Student: The target is an HPt (histidine-containing phosphotransfer) domain-containing protein from Ruminobacter.

Target sequence: MITDIVNIKYVNEFVSIAGKGPICEGIDMFLNSVEDYLGNCMSYFNKNGFEEAGKELHKIKGAASSIGLTRVSSKAKEIELELLKERDSYALNSRIIELREDILADTKELRNFVMTLSGM

Starting nanobody, numbered sequentially: EVQLVESGGGLVEAGGSLRLSCVASGLTSSNIVLAWFRQVPGQEREFVSHIEWKDGSTYYADSVKGRFTISRDNAKNAMYLQMNELKPDDTAVYYCAAEEYRFDGAVLSLKPLFWGQGTQVTVSS

Predicted complex (target, then binder):
């Protein structure tokens, strides 16, 4: 369901006030940053730097939320909370892989949704 | 600080035209959207139109499409609202507003709107 992926109300309200430009720029900024955030997270995690790894996920959570990516933001928050509890590294690695896949899919869905909105 | 001053309001007969102006001062970045809102007493402010400062992209509420045109003059830090085919339902106080956005890392944020004092538009039947 798109409503699980994208905060429809938030994106509609944002575009009605500020237009499509800032959100489209936000999608590009997010995609340009995400590989660094995920790479840093895994690097810190592999050194038992769980708080530092969690801060990288916090960056993903904040950036995703700011452009209306609900699923990505929620998953990043869940992983952040688990890192604060020093969770098993097996589960974390697979969840980071899934998060990356969701980021790619969900940003595509958001961009398609924004392009269907009226106004420019 | 940002200051917005509206002008051009007045009384006009239905079917007539008015042109509103908004002069902005204190703008420090190009990450700005300028907008018109309107308010009837006892109701919430209603979005009318906006223009993005960087590239001039425009957007209109459905209720005014085809009748209203927003434009800008970057040299004068001004925007305009040309209102044609006015109806009694367009009677309201019209406000200029400025929306600044920014990126902190990859995080997009909107700052709170700056508002002008408003200009009255009255359309008689």
């Amino acid at each position: 369901m798109i409503t699980d992926i994208v905060n429809i109300k938030y994106v509609n309200e944002f575009v009605s006030i500020a237009g499509k430009g800032p959100i489209c720029e936000g999608i590009d900024m997010f995609l340009n940053s995400v590989e660094d955030y995920l790479g840093n997270c895994m690097s810190y995690f592999n050194k038992n730097g769980f708080e530092e790894a969690g801060k990288e996920l916090h960056k993903i959570k904040g950036a995703a939320s700011s452009i209306g990516l609900t699923r990505v933001s929620s998953k990043a928050k869940e992983i952040e909370l688990e890192l604060l509890k020093e969770r098993d590294s097996y589960a974390l690695n697979s969840r980071i892989i899934e998060l990356r896949e969701d980021i790619l899919a969900d940003t595509k869905e958001l961009r398609n949704f924004v392009m269907t909105l009226s106004g420019m | 600080e940002v200051q917005l001053v509206e002008s051009g309001g007045g009384l006009v007969e239905a079917g007539g035209s008015l042109r509103l102006s908004c002069v902005a001062s204190g703008l420090t970045s190009s990450n700005i959207v300028l907008a018109w809102f309107r308010q009837v007493p006892g109701q919430e402010r209603e979005f009318v139109s906006h223009i993005e400062w960087k590239d001039g992209s425009t957007y209109y509420a459905d209720s005014v499409k085809g009748r209203f045109t927003i434009s800008r003059d970057n040299a004068k830090n001004a925007m305009y609202l040309q209102m044609n085919e006015l109806k009694p339902d367009d009677t309201a106080v019209y406000y200029c507003a400025a929306e600044e956005y920014r990126f902190d890392g990859a995080v997009l944020s909107l700052k709170p709107l700056f508002w002008g004092q408003g200009t009255q538009v009255t359309v008689s039947s």

Tutor: Every structure and outcome here is computed rather than measured.

Student: What does the binder mutation Thr58→Leu do in CDR2?

Tutor: By the model, the design is about as likely to bind as before. Thr58 makes a backbone-to-backbone hydrogen bond with target Met120, whereas leucine only brushes Gly119 and Met120. That bond seems dispensable, and the starting design remains the current lead.

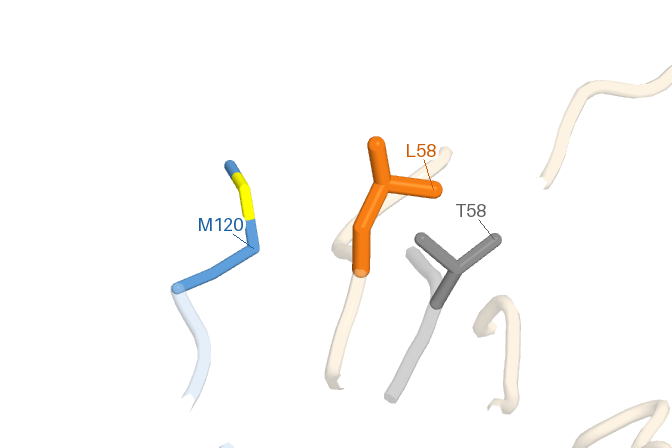
Thr58→Leu beside target Met120, with the old side chain in gray, the new one in orange and target residues in blue. Throughout, dashed lines are the polar contacts of just the one model drawn; the text counts only contacts that most of the models share.

Student: How about Leu113→Ile in CDR3?

Tutor: The model finds this more likely to bind, so it becomes the current lead. Leucine has no consistent contact with the target, but isoleucine rests against target Ile17. Branching nearer the backbone may suit that hydrophobic neighbor, although binder Tyr59 loses touch with target Ser118.

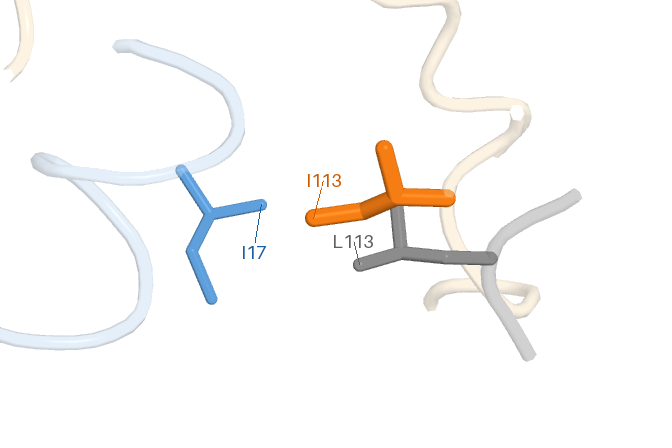
Leu113→Ile beside target Ile17.

Student: And Glu99→Ile, also in CDR3?

Tutor: Binding becomes far more likely, by the model, and the mutation joins the current lead. Both side chains lie against target Ile17, and binder Ile113 actually loses its contact there, so added contacts don't explain the gain. Plausibly, a compact hydrocarbon avoids the cost of holding a charged group against a nonpolar surface.

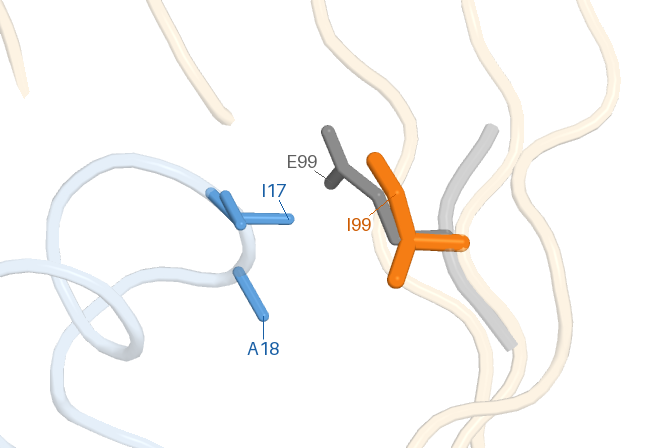
Glu99→Ile with target Ile17 and Ala18.

Student: What if Lys54→Arg in CDR2 comes with Tyr101→Lys in CDR3?

Tutor: That pair is far less likely to bind, by the model, and is dropped. Lys54 forms a salt bridge with target Glu25, which arginine hardly reaches. Tyr101 lies against target Pro22 and hydrogen-bonds to Glu25; lysine keeps the proline contact and takes up the salt bridge.

Elsewhere, binder Ala106 gains target Met29 and Tyr37, while binder Leu108 loses Pro22. Moving the bridge may be poor compensation for losing an aromatic ring, but neither mutation can be blamed alone.

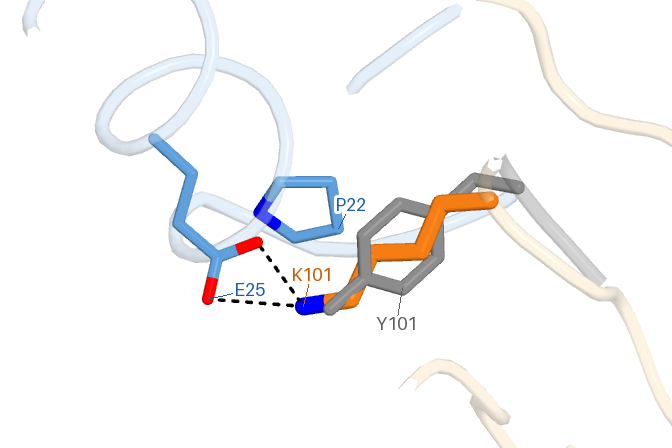
Tyr101→Lys with target Pro22 and Glu25.

Student: What comes of Phe103→Lys in CDR3?

Tutor: The model rates it less likely to bind, so phenylalanine stays. Its ring covers target Glu25, Gly26 and Met29. Lysine forms a salt bridge with Glu25 and keeps Met29, but leaves Gly26 uncovered. Binder Ala106, Leu108 and Leu110 pick up contacts, though Leu108 loses target Pro22. Glycine leaves a flat stretch on a helix, which a ring probably covers better than a flexible chain.

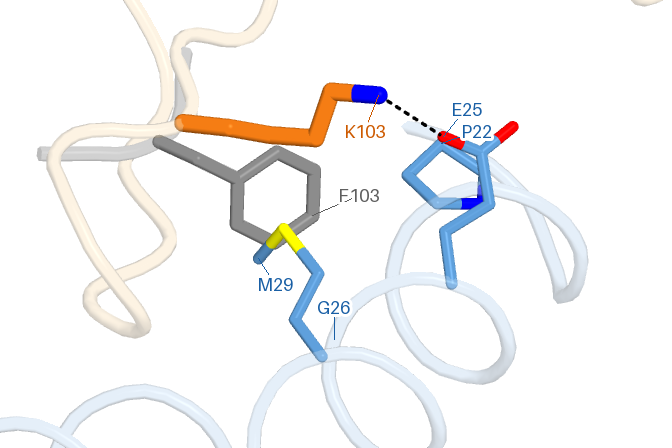
Phe103→Lys with target Pro22, Glu25, Gly26 and Met29.

Student: How does the CDR3 pair Tyr101→Arg and Leu110→Met fare?

Tutor: It is far less likely to bind, by the model, and the current lead stands. In the lead, Tyr101 engages target Pro22 and Glu25, and Leu110 sits against target Phe14 and Ala18. The variant cannot be placed reliably on the target, so there are no new contacts to interpret. Both rounds that put a positive charge at 101 fare badly, but each includes another mutation.

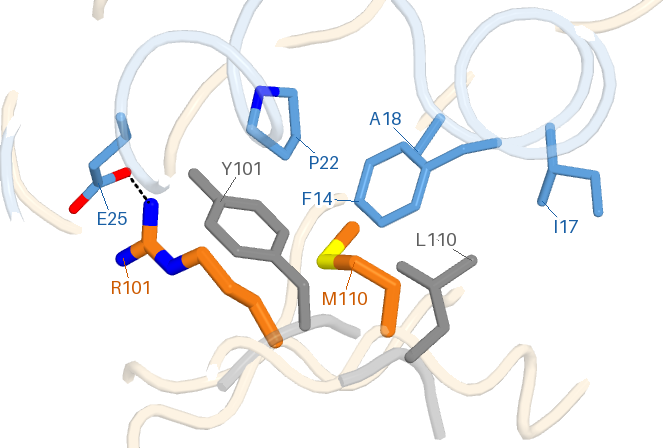
Tyr101→Arg and Leu110→Met with target Phe14, Ile17, Ala18, Pro22 and Glu25.

Student: And Phe103→Arg?

Tutor: The model makes binding far less likely, so Phe103 is retained. Arginine touches target Glu25 and Met29 and forms a salt bridge with Glu25, yet, like lysine, it gives up Gly26. Binder Leu110 gains target Ile17, while binder Val107 loses target Gly62. Both substitutions suggest that covering this surface matters more than pairing with its charge.

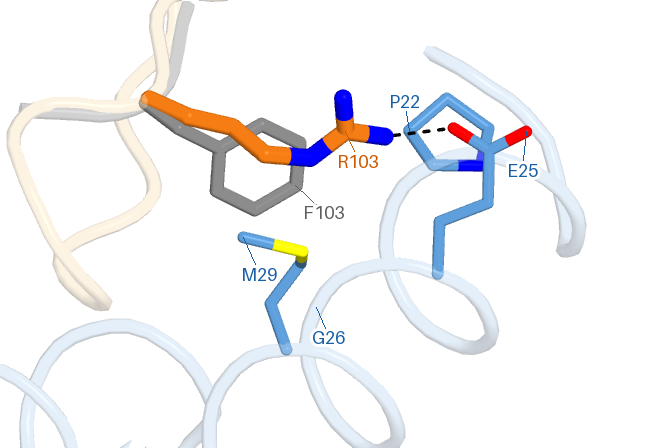
Phe103→Arg with target Pro22, Glu25, Gly26 and Met29.

Student: What happens with Gly105→Asn in CDR3?

Tutor: The modelled likelihood of binding hardly moves, and the mutation is not kept. Glycine only grazes target Met29 and Tyr37. Asparagine adds a backbone hydrogen bond with Tyr37, while binder Tyr59 loses target Met120. The bond may do little more than replace one with water.

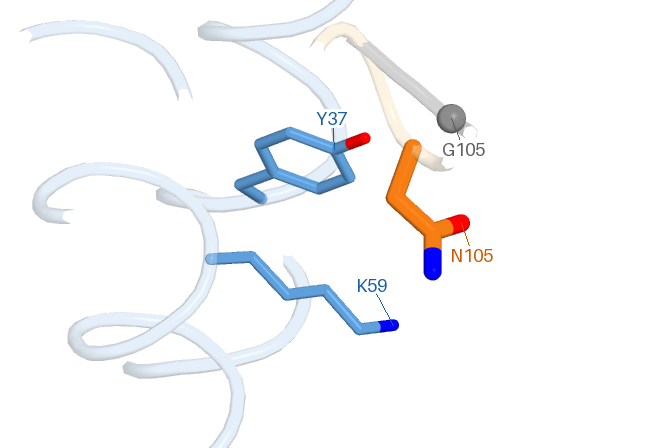
Gly105→Asn with target Tyr37 and Lys59.

Student: Suppose Tyr59→Ser in CDR2 is combined with Val107→Leu in CDR3?

Tutor: This design is more likely to bind, by the model, and both mutations enter the current lead. Tyr59 touches target Val15, Ser118 and Met120, whereas serine just skims Gly119. Val107 contacts target Gly62 and Ala63, and leucine keeps only Gly62.

Meanwhile, binder Ala106 settles against target Phe30 and Tyr37 and makes a backbone hydrogen bond with Tyr37. A better-seated loop could explain the gain, though the credit cannot be divided between the mutations.

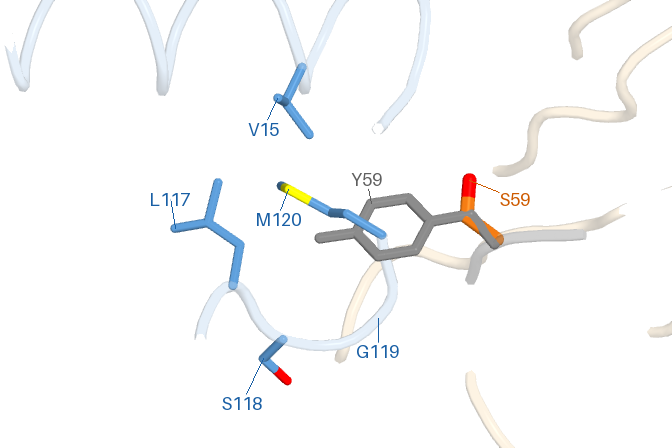
Tyr59→Ser with target Val15, Leu117, Ser118, Gly119 and Met120.

Student: What about Ile113→Trp?

Tutor: By the model, it is far less likely to bind, and isoleucine stays. Ile113 now only brushes target Ile17, and tryptophan makes firmer contact. However, the binder's framework residue Phe37 loses Ile17, and its CDR2 residue His50 no longer presses against target Ser16 and Ile17. The large ring probably crowds out its neighbors.

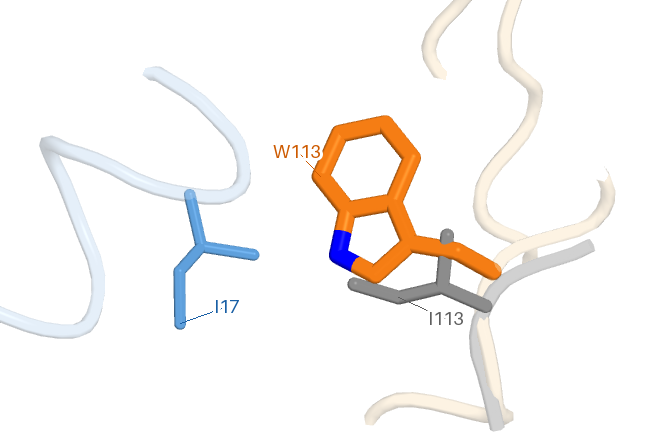
Ile113→Trp beside target Ile17.

Student: Does Glu52→Leu in CDR2 change anything?

Tutor: It leaves the design about equally likely to bind, by the model, so the current lead keeps Glu52. That glutamate sits near the similarly charged target Glu25. Leucine removes the charge but scarcely touches target Gly21. The repulsion may be mild, perhaps because binder Lys54 already pairs with Glu25.

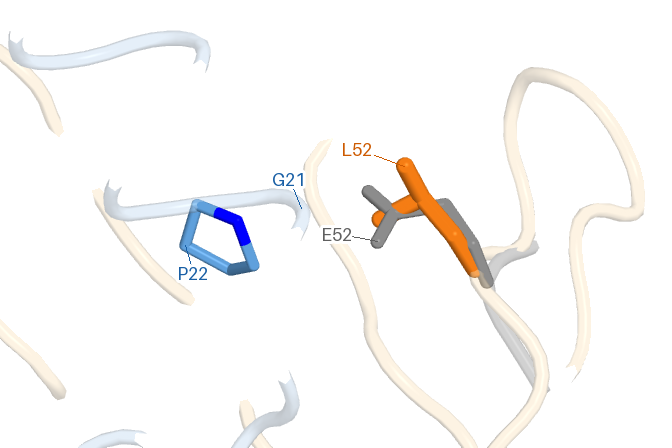
Glu52→Leu with target Gly21 and Pro22.

Student: What do Leu107→Asn and Leu108→Val do together in CDR3?

Tutor: They make the design far less likely to bind, by the model, and neither is adopted. Asparagine loses Leu107's contact with target Gly62. Leu108 nestles among target Phe14, Pro22, Ile23 and Ile67, with a backbone hydrogen bond to Ser66. Valine keeps that bond and touches Ser66, but reaches none of the hydrophobic cluster.

Binder Ile99 gains target Ile17, while binder Ala106 loses target Phe30 and framework Asp62 loses its hydrogen bond to target Ser118. The vacated cluster is a plausible cause, though this round doesn't isolate it.

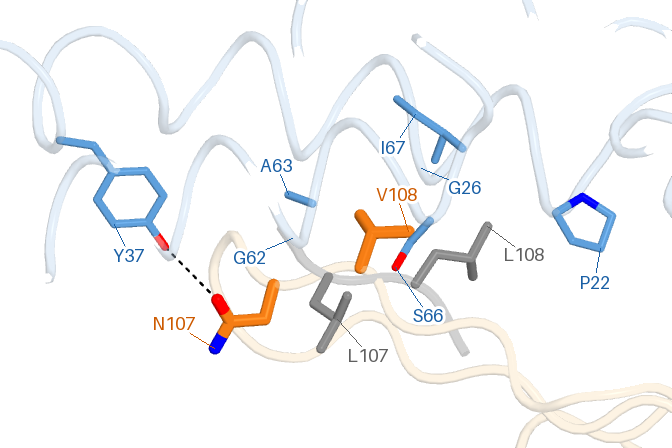
Leu107→Asn and Leu108→Val with target Pro22, Gly26, Tyr37, Gly62, Ala63, Ser66 and Ile67.

Student: How does Ile99→Tyr turn out?

Tutor: Far less likely to bind, says the model, so Ile99 remains. In the current lead it lightly touches target Ile17 and Ala18. Tyrosine leans on Ile17, but binder Phe37 and His50 lose the same contacts as with Trp113. Given the glutamate result too, position 99 appears to need something both nonpolar and compact.

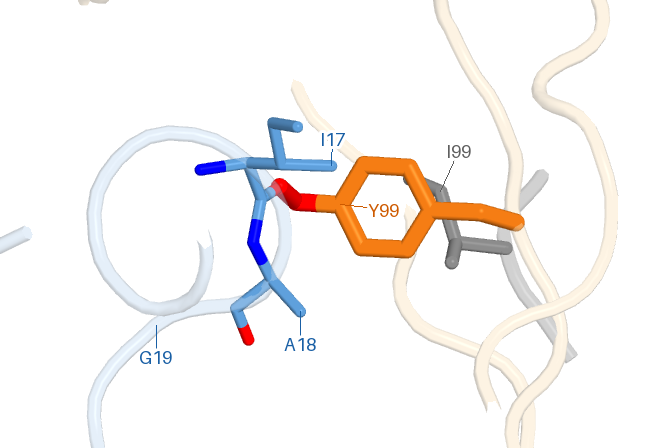
Ile99→Tyr with target Ile17, Ala18 and Gly19.

Student: And Val33→Ile in CDR1 with Ala106→Gly in CDR3?

Tutor: The model judges the pair less likely to bind, leaving the current lead in place. Isoleucine contacts target Ala18 and Pro22 just as valine does. Glycine loses alanine's contacts with target Phe30 and Tyr37, hydrogen bond included, and merely grazes Ala63 and Ser66.

Binder Ile99 moves closer to target Ile17 and Ala18, but binder His50 loosens against target Ser16 and binder Asp62 loses target Ser118. Removing the methyl group may unseat the loop, though Ile33 could contribute.

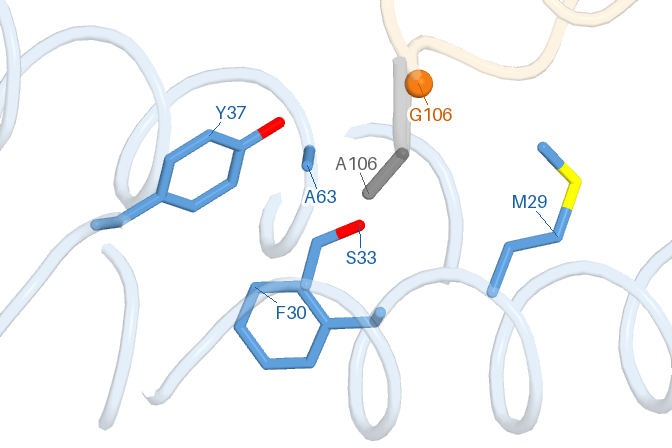
Ala106→Gly with target Met29, Phe30, Ser33, Tyr37 and Ala63.

Student: What does Leu107→Asp do?

Tutor: By the model, binding is about as likely as before, so leucine stays. Leucine rests on target Gly62, while aspartate only brushes Gly62, Ala63 and Ser66. Binder Ile99 gains target Ile17, and binder His50 and Ala106 ease off target Ser16 and Tyr37, respectively. Tolerance of a charge here suggests that Leu108→Val drove the earlier pair's decline, though asparagine is never tested alone.

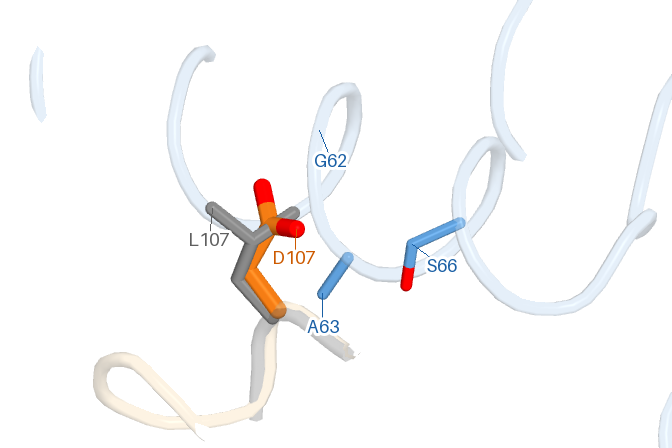
Leu107→Asp with target Gly62, Ala63 and Ser66.

Student: Which design is best overall?

Tutor: The one carrying Tyr59→Ser, Glu99→Ile, Val107→Leu and Leu113→Ile. By the model, it is far more likely to bind than the starting design, and its interface is confidently predicted.

Final sequence: EVQLVESGGGLVEAGGSLRLSCVASGLTSSNIVLAWFRQVPGQEREFVSHIEWKDGSTSYADSVKGRFTISRDNAKNAMYLQMNELKPDDTAVYYCAAIEYRFDGALLSLKPIFWGQGTQVTVSS

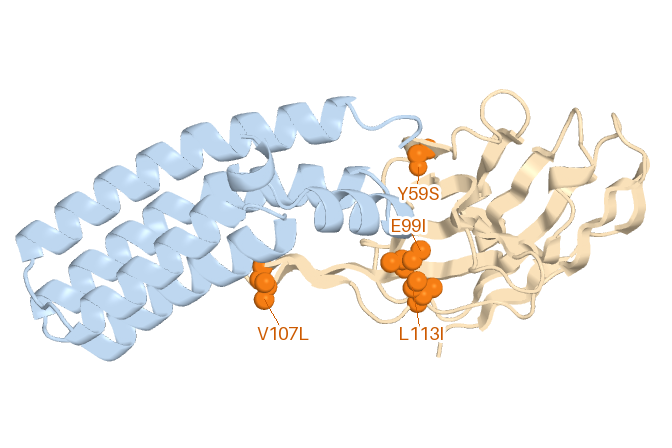
The final complex, with the target in pale blue, the binder in pale orange and side chains that differ from the start as orange spheres.

Student: So what does this target want from a binder?

Tutor: The predictions favor closely fitted hydrophobic side chains. Around target Ile17, that means isoleucine at binder positions 99 and 113, leaving room for binder Phe37 and His50. They also favor the ring of binder Phe103 across target Glu25, Gly26 and Met29.

With less certainty, since the evidence comes from paired mutations, they favor keeping Leu108 in the target's Phe14, Pro22, Ile23 and Ile67 cluster, and Ala106 against target Phe30 and Tyr37. The same caution applies to Leu110 on target Phe14 and Ala18, Tyr101 on target Pro22, and Lys54 paired with target Glu25.

Binder positions 52, 58, 105 and 107 tolerate the single changes tried. The predictions argue against glutamate at 99, bulky rings at 99 or 113, shortening Leu108, and trading aromatic coverage for a salt bridge to target Glu25.